Designing a minibinder against CheX

CheX is a bacterial chemotaxis protein. The site is a mostly helical surface where hydrophobic side chains lie among charged and polar ones.

Target sequence: MLDTIDYSVKHFFKHILRSKLETTNSLDNAEYYGASICLGDNVKELSCYLIFKKESLQALASRLLGDDAKMSEDDYCDLCKEVANQIIGYAKRLLADAYDDYTISVPEYLGKVKDFKLGFTHEFFYKLEENTFCVGIIEKKK

Starting binder, 73 residues: DRLRLLTKLFKVGSRSYKVKNKEEIEYAIELLRRLLEEAKKEKNEEFYYFMSYIVNNYLDELDEKMREVEAKQ

Folding the sequences together gives this model.
Amino acid sequence: MLDTIDYSVKHFFKHILRSKLETTNSLDNAEYYGASICLGDNVKELSCYLIFKKESLQALASRLLGDDAKMSEDDYCDLCKEVANQIIGYAKRLLADAYDDYTISVPEYLGKVKDFKLGFTHEFFYKLEENTFCVGIIEKKK
Amino acid sequence: DRLRLLTKLFKVGSRSYKVKNKEEIEYAIELLRRLLEEAKKEKNEEFYYFMSYIVNNYLDELDEKMREVEAKQ
């Protein structure tokens, strides 16, 4: 499940968007925004937090909407939520091809993320071009 | 072209969270089906599978919303 989420992140940025994506060990000290989405089965639920440096979101918006796109805060909200939905939604479908009992929630916008001490049980750090983001996961048994 | 289809997917996906009535739901479903047909024409199997999985997730959610709207009538 965790490996499928990591694969889906890499697939989205490397193959679908054809962007330079690297793994890294930490986030830059910067302003971050994010969304959360839940992926669960009969046994457990993963709360997935996709947290992006603002500059990463700007780069992503330029890739998807063009270089001169002007984004409001509502547009950043929609972008965070939709990226979370596409990455975790694809992961859910890959898992469901082998096992049918997965559920996914509607994404929830977190706004500005000020505290990275959310108790993540697993963390993945990435660098989209020059800008960091992470996928933090809280695993809870049902 | 792939980026154009991804942009359309983003916009329809964002719209699908905000639909409130039968007409809006039906329009979102139509946009998703057309988008999948366009993705098929790109002749890129990996891109098509990605688009298909995401579109079907949205269609499943919209079908559930349609049943909820119809149950209130």

The binder meets the target with helices 1 and 3. All structures and binding effects here come from computation, and none is measured. Each variant is built on the reference, the best design so far, and compared with it. Replacements always refer to the binder.

The first variant is L9->F + F50->W + N57->D. L9 rests on target Q86, F50 on target F12, I16 and Y90, and N57 hydrogen-bonds to target R93 and the G89 backbone. With these replacements, predicted affinity falls. No reliable pose emerges. The larger rings may crowd the interface, but their effects cannot be separated from the new charge.

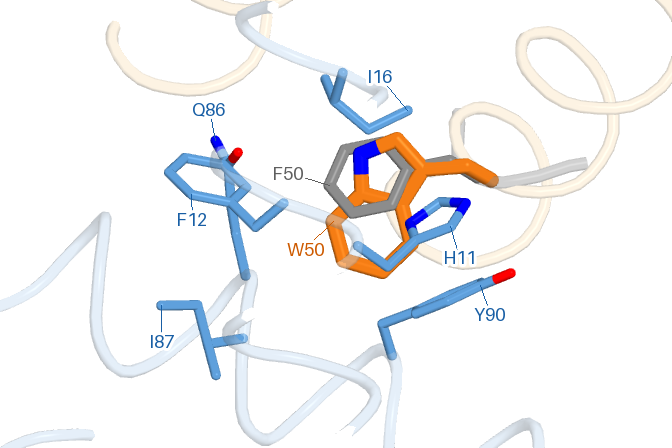
F50->W near target F12, I16 and Y90, overlaid on the reference pose, with the old side chain gray, the new one orange and target residues blue. Dashes in these pictures mark polar contacts in a single prediction; the discussion ignores those that don't recur across predictions.

Change: L6->P + F10->I + Y53->E. L6 touches target I16, F10 nestles among target L64, L79, E82, V83 and Q86, and Y53 lies against target Y90 and R93 while hydrogen-bonding to D97. The predicted hold is looser. The pose is uncertain. Proline may disrupt helix 1, and glutamate puts an acid near target D97.

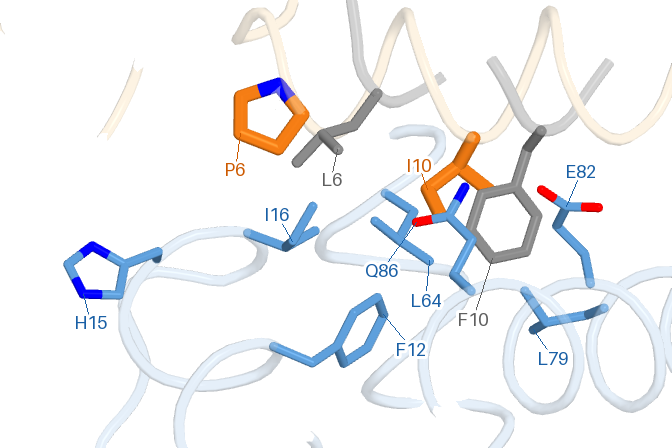
F10->I and L6->P near target I16, L64, L79 and Q86.

F47->N alters a helix 3 residue with no persistent target contact. With it, the binder is predicted to grip worse. No dependable pose results, and contacts do not explain the loss. The ring may support the binder's own fold.

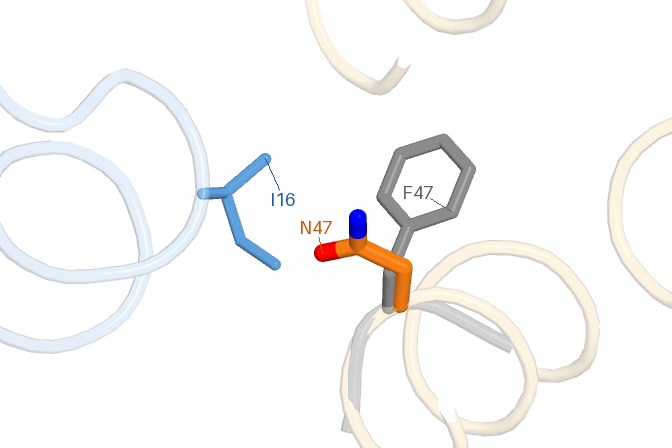
F47->N near target I16, overlaid on the reference pose.

Next is F10->T + G13->Y + D60->E. F10 sits by the target leucines, G13 grazes target E82, and D60 forms a salt bridge with target R93. This variant is expected to bind much like the reference, which stays. The pose shifts: T10 hydrogen-bonds to target E82, Y13 leans on target N85, and E60 keeps the bridge. These contacts may offset the lost ring.

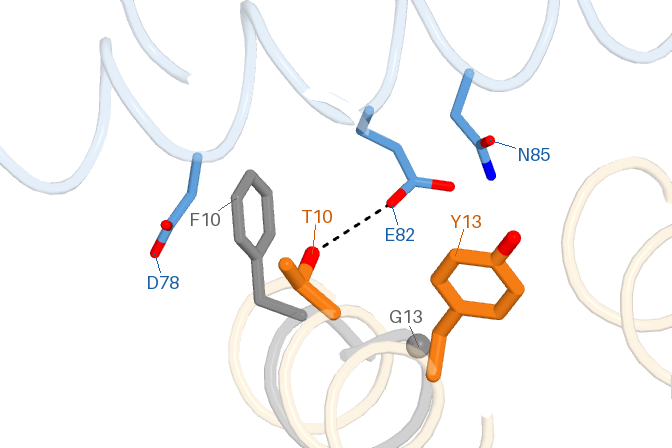
F10->T and G13->Y near target D78, E82 and N85, with the old binder overlaid on the new pose.

In N44->D + N57->Y + Y58->N, loop residue N44 brushes target R18, N57 bonds to target G89 and R93, and Y58 hydrogen-bonds to target E82 and N85. The variant is predicted to underperform the reference. Its placement is unresolved. Exchanging long and short side chains may spoil the polar pairings of helix 3.

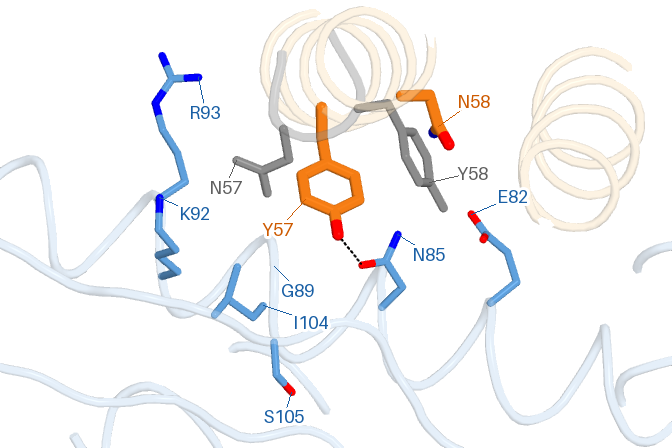
N57->Y and Y58->N near target E82, N85, G89 and R93.

F50->Y + Y58->A alters the ring on target F12, I16 and Y90 and the tyrosine bonded to target E82 and N85. The computed call is no real difference, and the reference stays. Y50 adds a hydrogen bond to target Q86, A58 makes no lasting contact, and binder Y17 gains a bond to target E82. Gains and losses may cancel.

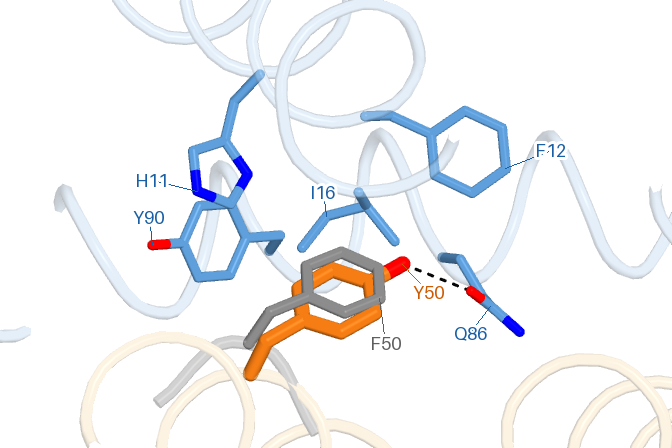
F50->Y among target F12, I16, Q86 and Y90.

L3->K + F47->N + D60->E follows. L3 skims target L17, R63 and L64, F47 has no stable partner, and D60 pairs with target R93. Predicted affinity falls. No clear pose is found. F47->N is unfavorable alone and could account for this, leaving the lysine's effect unknown.

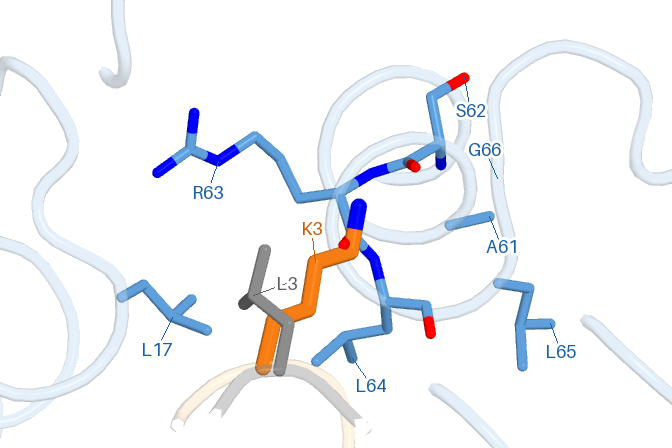
L3->K near target L17, R63 and L64, overlaid on the reference pose.

Change: F10->Y + F50->Y + Y58->K. The phenylalanines occupy the patches around target L79 and I16, and Y58 bonds to target E82 and N85. The predicted hold is tighter, and this becomes the reference. Y10 lies against target L65, D78, L79 and E82, Y50 bonds to target Q86, and K58 forms a salt bridge with target E82. Binder Y17 trades its bond to target N85 for E82. Tyrosines plausibly suit these partly polar patches and lysine the acid, though the credit cannot be divided.

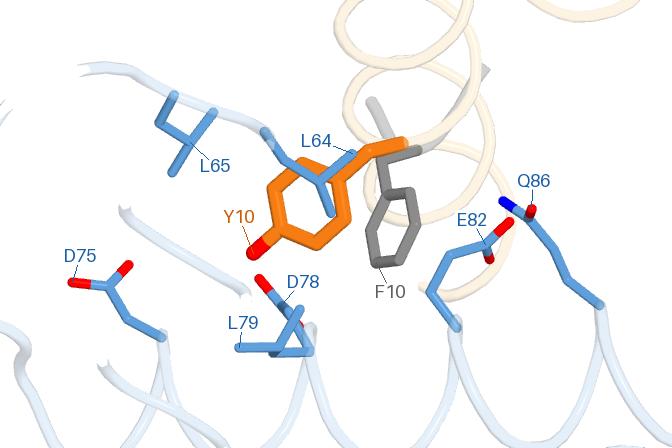
F10->Y among target L65, D78, L79 and E82.

K11->I + S14->Y alters helix 1, where K11 lightly contacts target L65 and S14 sits against target D78. With these, the binder is predicted to grip far worse. The pose cannot be trusted. Tyrosine may not fit where serine does, and losing lysine removes positive charge near an acidic patch.

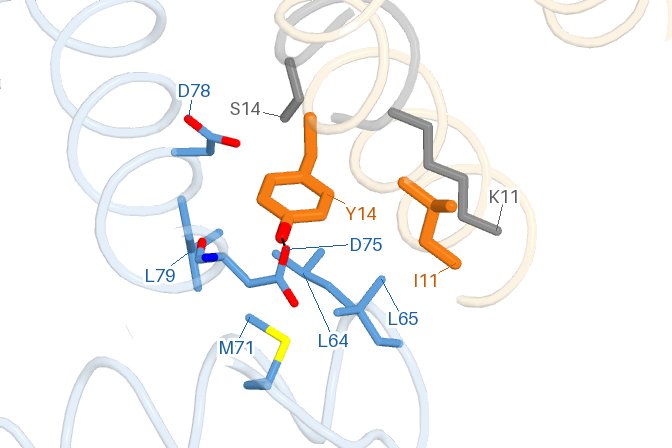
S14->Y and K11->I near target L65, D75 and D78.

In R2->K + Y10->D, R2 hydrogen-bonds to the target backbone at H15 and I16, and Y10 covers target L65, D78, L79 and E82. This variant is expected to bind much more loosely. It has no settled pose. Aspartate may be repelled by the target acids, and lysine may not reproduce arginine's bonds.

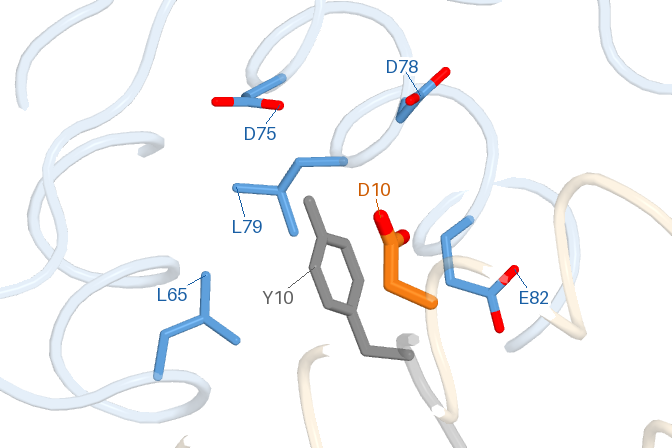
Y10->D near target L65, D78, L79 and E82.

I54->V shortens a helix 3 side chain lying against target Q86 and Y90. The variant is predicted to outperform the reference, and replaces it. V54 touches only Q86. The contacts offer no clear explanation, though the smaller group may let the helix seat more comfortably.

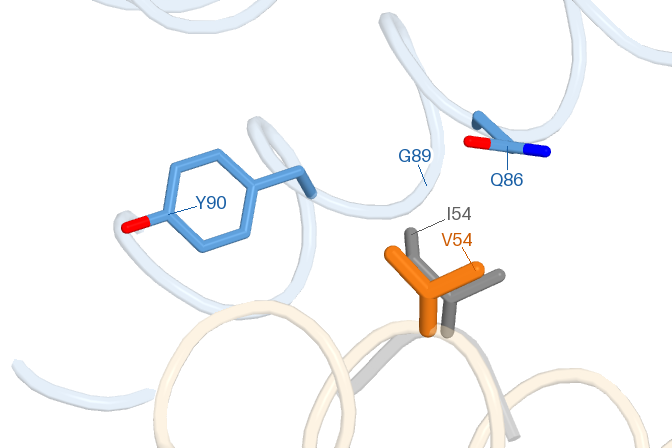
I54->V beside target Q86, G89 and Y90.

R2->M + V54->A + E61->A alters the arginine bonded to the target I16 backbone, the valine on target Q86, and a glutamate just reaching target N85. The computed call is far worse. No credible pose appears. Methionine's side chain cannot donate arginine's hydrogen bonds, and alanine at 54 may leave a gap.

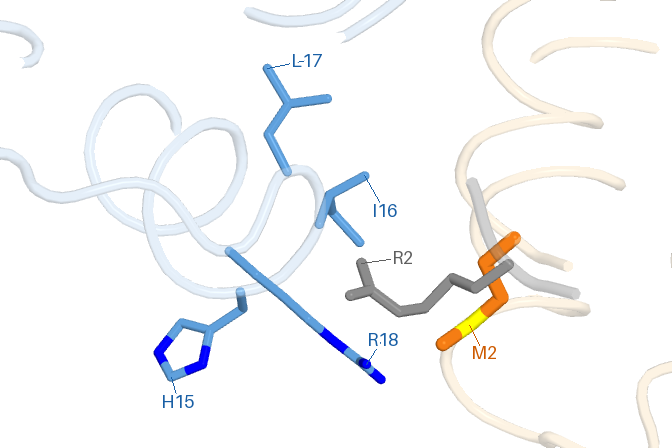
R2->M near target H15, I16 and R18.

In L3->Q + Y17->L, L3 grazes target R63, while Y17 rests on target K81 and P107 and hydrogen-bonds to E82 and the K81 backbone. Predicted affinity rises sharply, and this is the new reference. Q3 bonds to the target R63 backbone, and L17 keeps the packing without the hydrogen bonds. Binder Y10 now reaches target L64 and the S14 backbone bonds to target E82, while N57 loses its bond to target G89. Helix 1 may settle better, through either replacement or both.

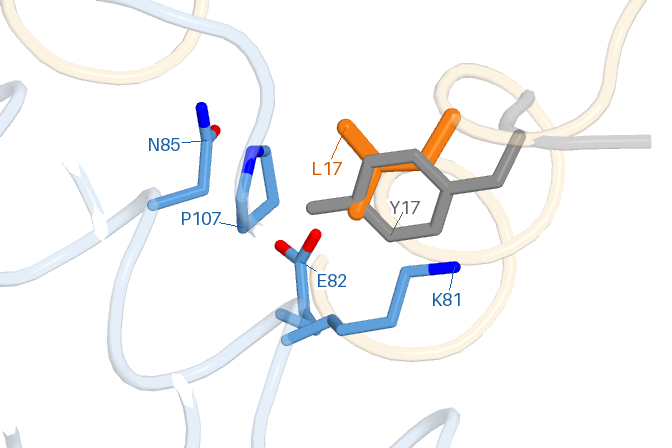
Y17->L near target K81, E82 and P107.

Change: K18->E + V54->A. K18 forms a salt bridge with target D78, and V54 touches target Q86. The predicted hold is much looser. The pose is indeterminate. Charge reversal probably turns attraction into repulsion, although V54->A, shared with another poor variant, may contribute.

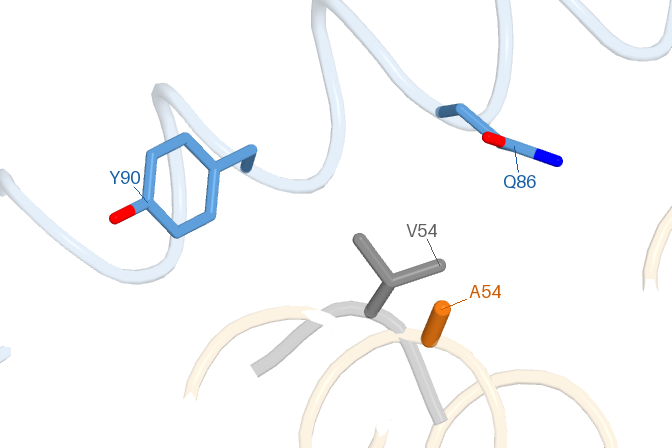
V54->A beside target Q86 and Y90.

E46->H + Y50->I + E61->S alters helix 3. E46 and E61 hydrogen-bond to target H11 and N85 respectively, and Y50 spans target H11, I16 and Y90 while bonding to Q86. With these, the binder is predicted to grip far worse. No firm pose is obtained. Losing the ring and several polar partners together is a likely cause.

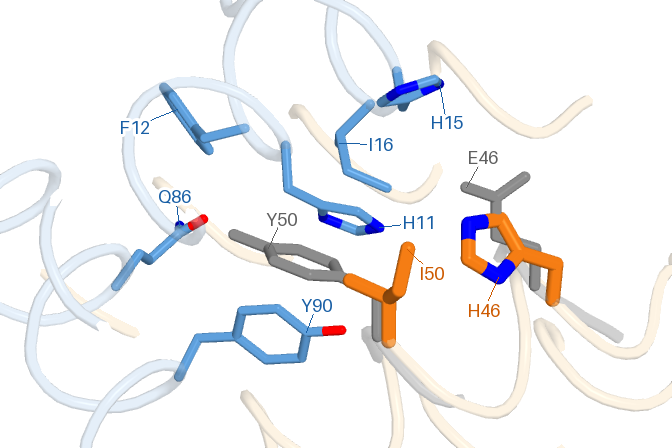
Y50->I and E46->H near target H11, I16, Q86 and Y90, overlaid on the reference pose.

In E42->V + F47->L + D60->E, neither E42 on helix 2 nor F47 holds a target contact, and D60 pairs with target R93. The variant is expected to bind about like the reference, which stays. E60 bridges both target K92 and R93, with no evident net benefit. V42 and L47 still lack steady contacts. Leucine may preserve a hydrophobic role at 47 that asparagine cannot.

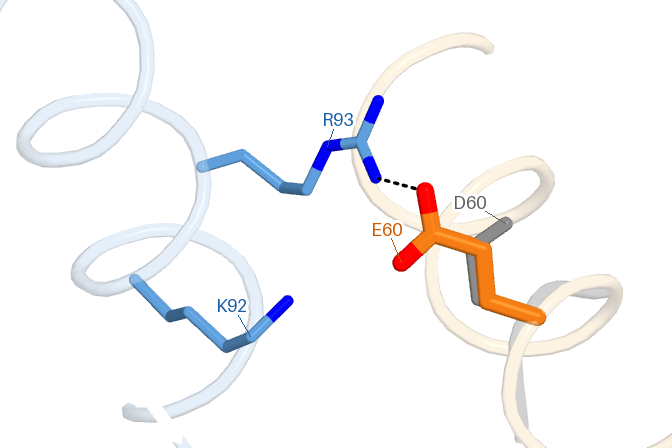
D60->E beside target K92 and R93.

Y10->K removes a ring that lies on target L64, L65, L79 and E82 and hydrogen-bonds to the L79 backbone. The variant is predicted to underperform the reference by a wide margin. No convincing pose remains. Despite nearby acids, a flexible charged chain probably substitutes poorly for a ring among leucines.

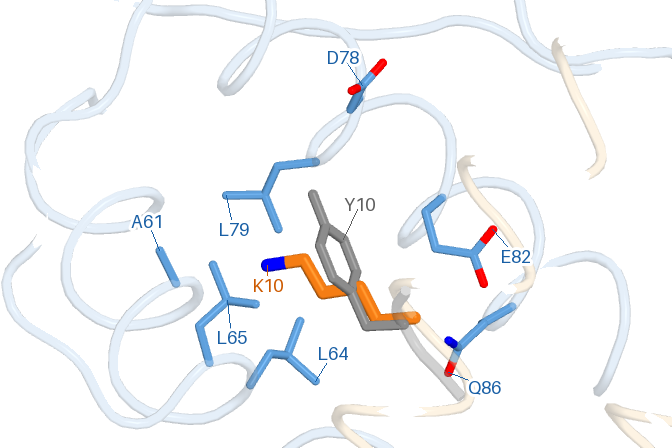
Y10->K near target L64, L65, L79 and E82, overlaid on the reference pose.

The best design carries L3->Q + F10->Y + Y17->L + F50->Y + I54->V + Y58->K. Its modelled interface is confident, and it is predicted to bind far better than the start.

Final sequence: DRQRLLTKLYKVGSRSLKVKNKEEIEYAIELLRRLLEEAKKEKNEEFYYYMSYVVNNKLDELDEKMREVEAKQ

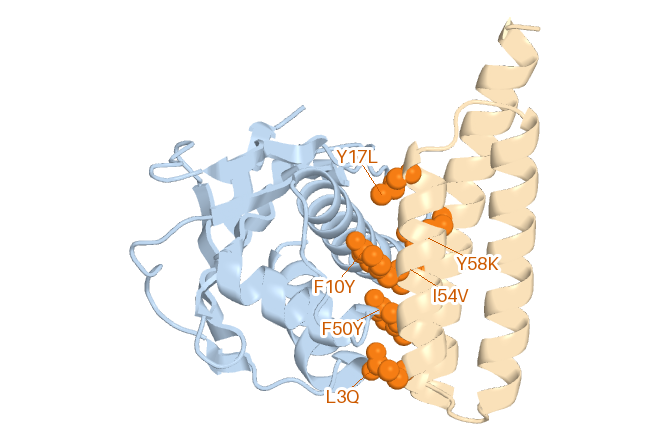
The final complex, with the target pale blue, the binder pale orange and side chains that differ from the start as orange spheres.

Against CheX, the predictions favor aromatic anchors at binder position 10, on target L64, L65 and L79, and position 50, on target I16 and Y90. Tyrosine serves at both, and valine is preferred to isoleucine at 54. The best design also has leucine at 17 against target K81 and P107, and retains Y53 against target Y90 and R93.

Around these, the favored design matches charges, with binder K18 and K58 facing target D78 and E82, and an acid at 60 facing target R93. Binder R2 and Q3 hydrogen-bond to the target backbone, and E46 and E61 to target H11 and N85. Most of these preferences rest on combined replacements.

The clearest things to avoid, by prediction, are lysine at 10 and asparagine at 47. Aspartate at 10, proline at 6, bulk at 14, glutamate at 18, alanine at 54 and loss of R2 are also suspect, though none is tested alone.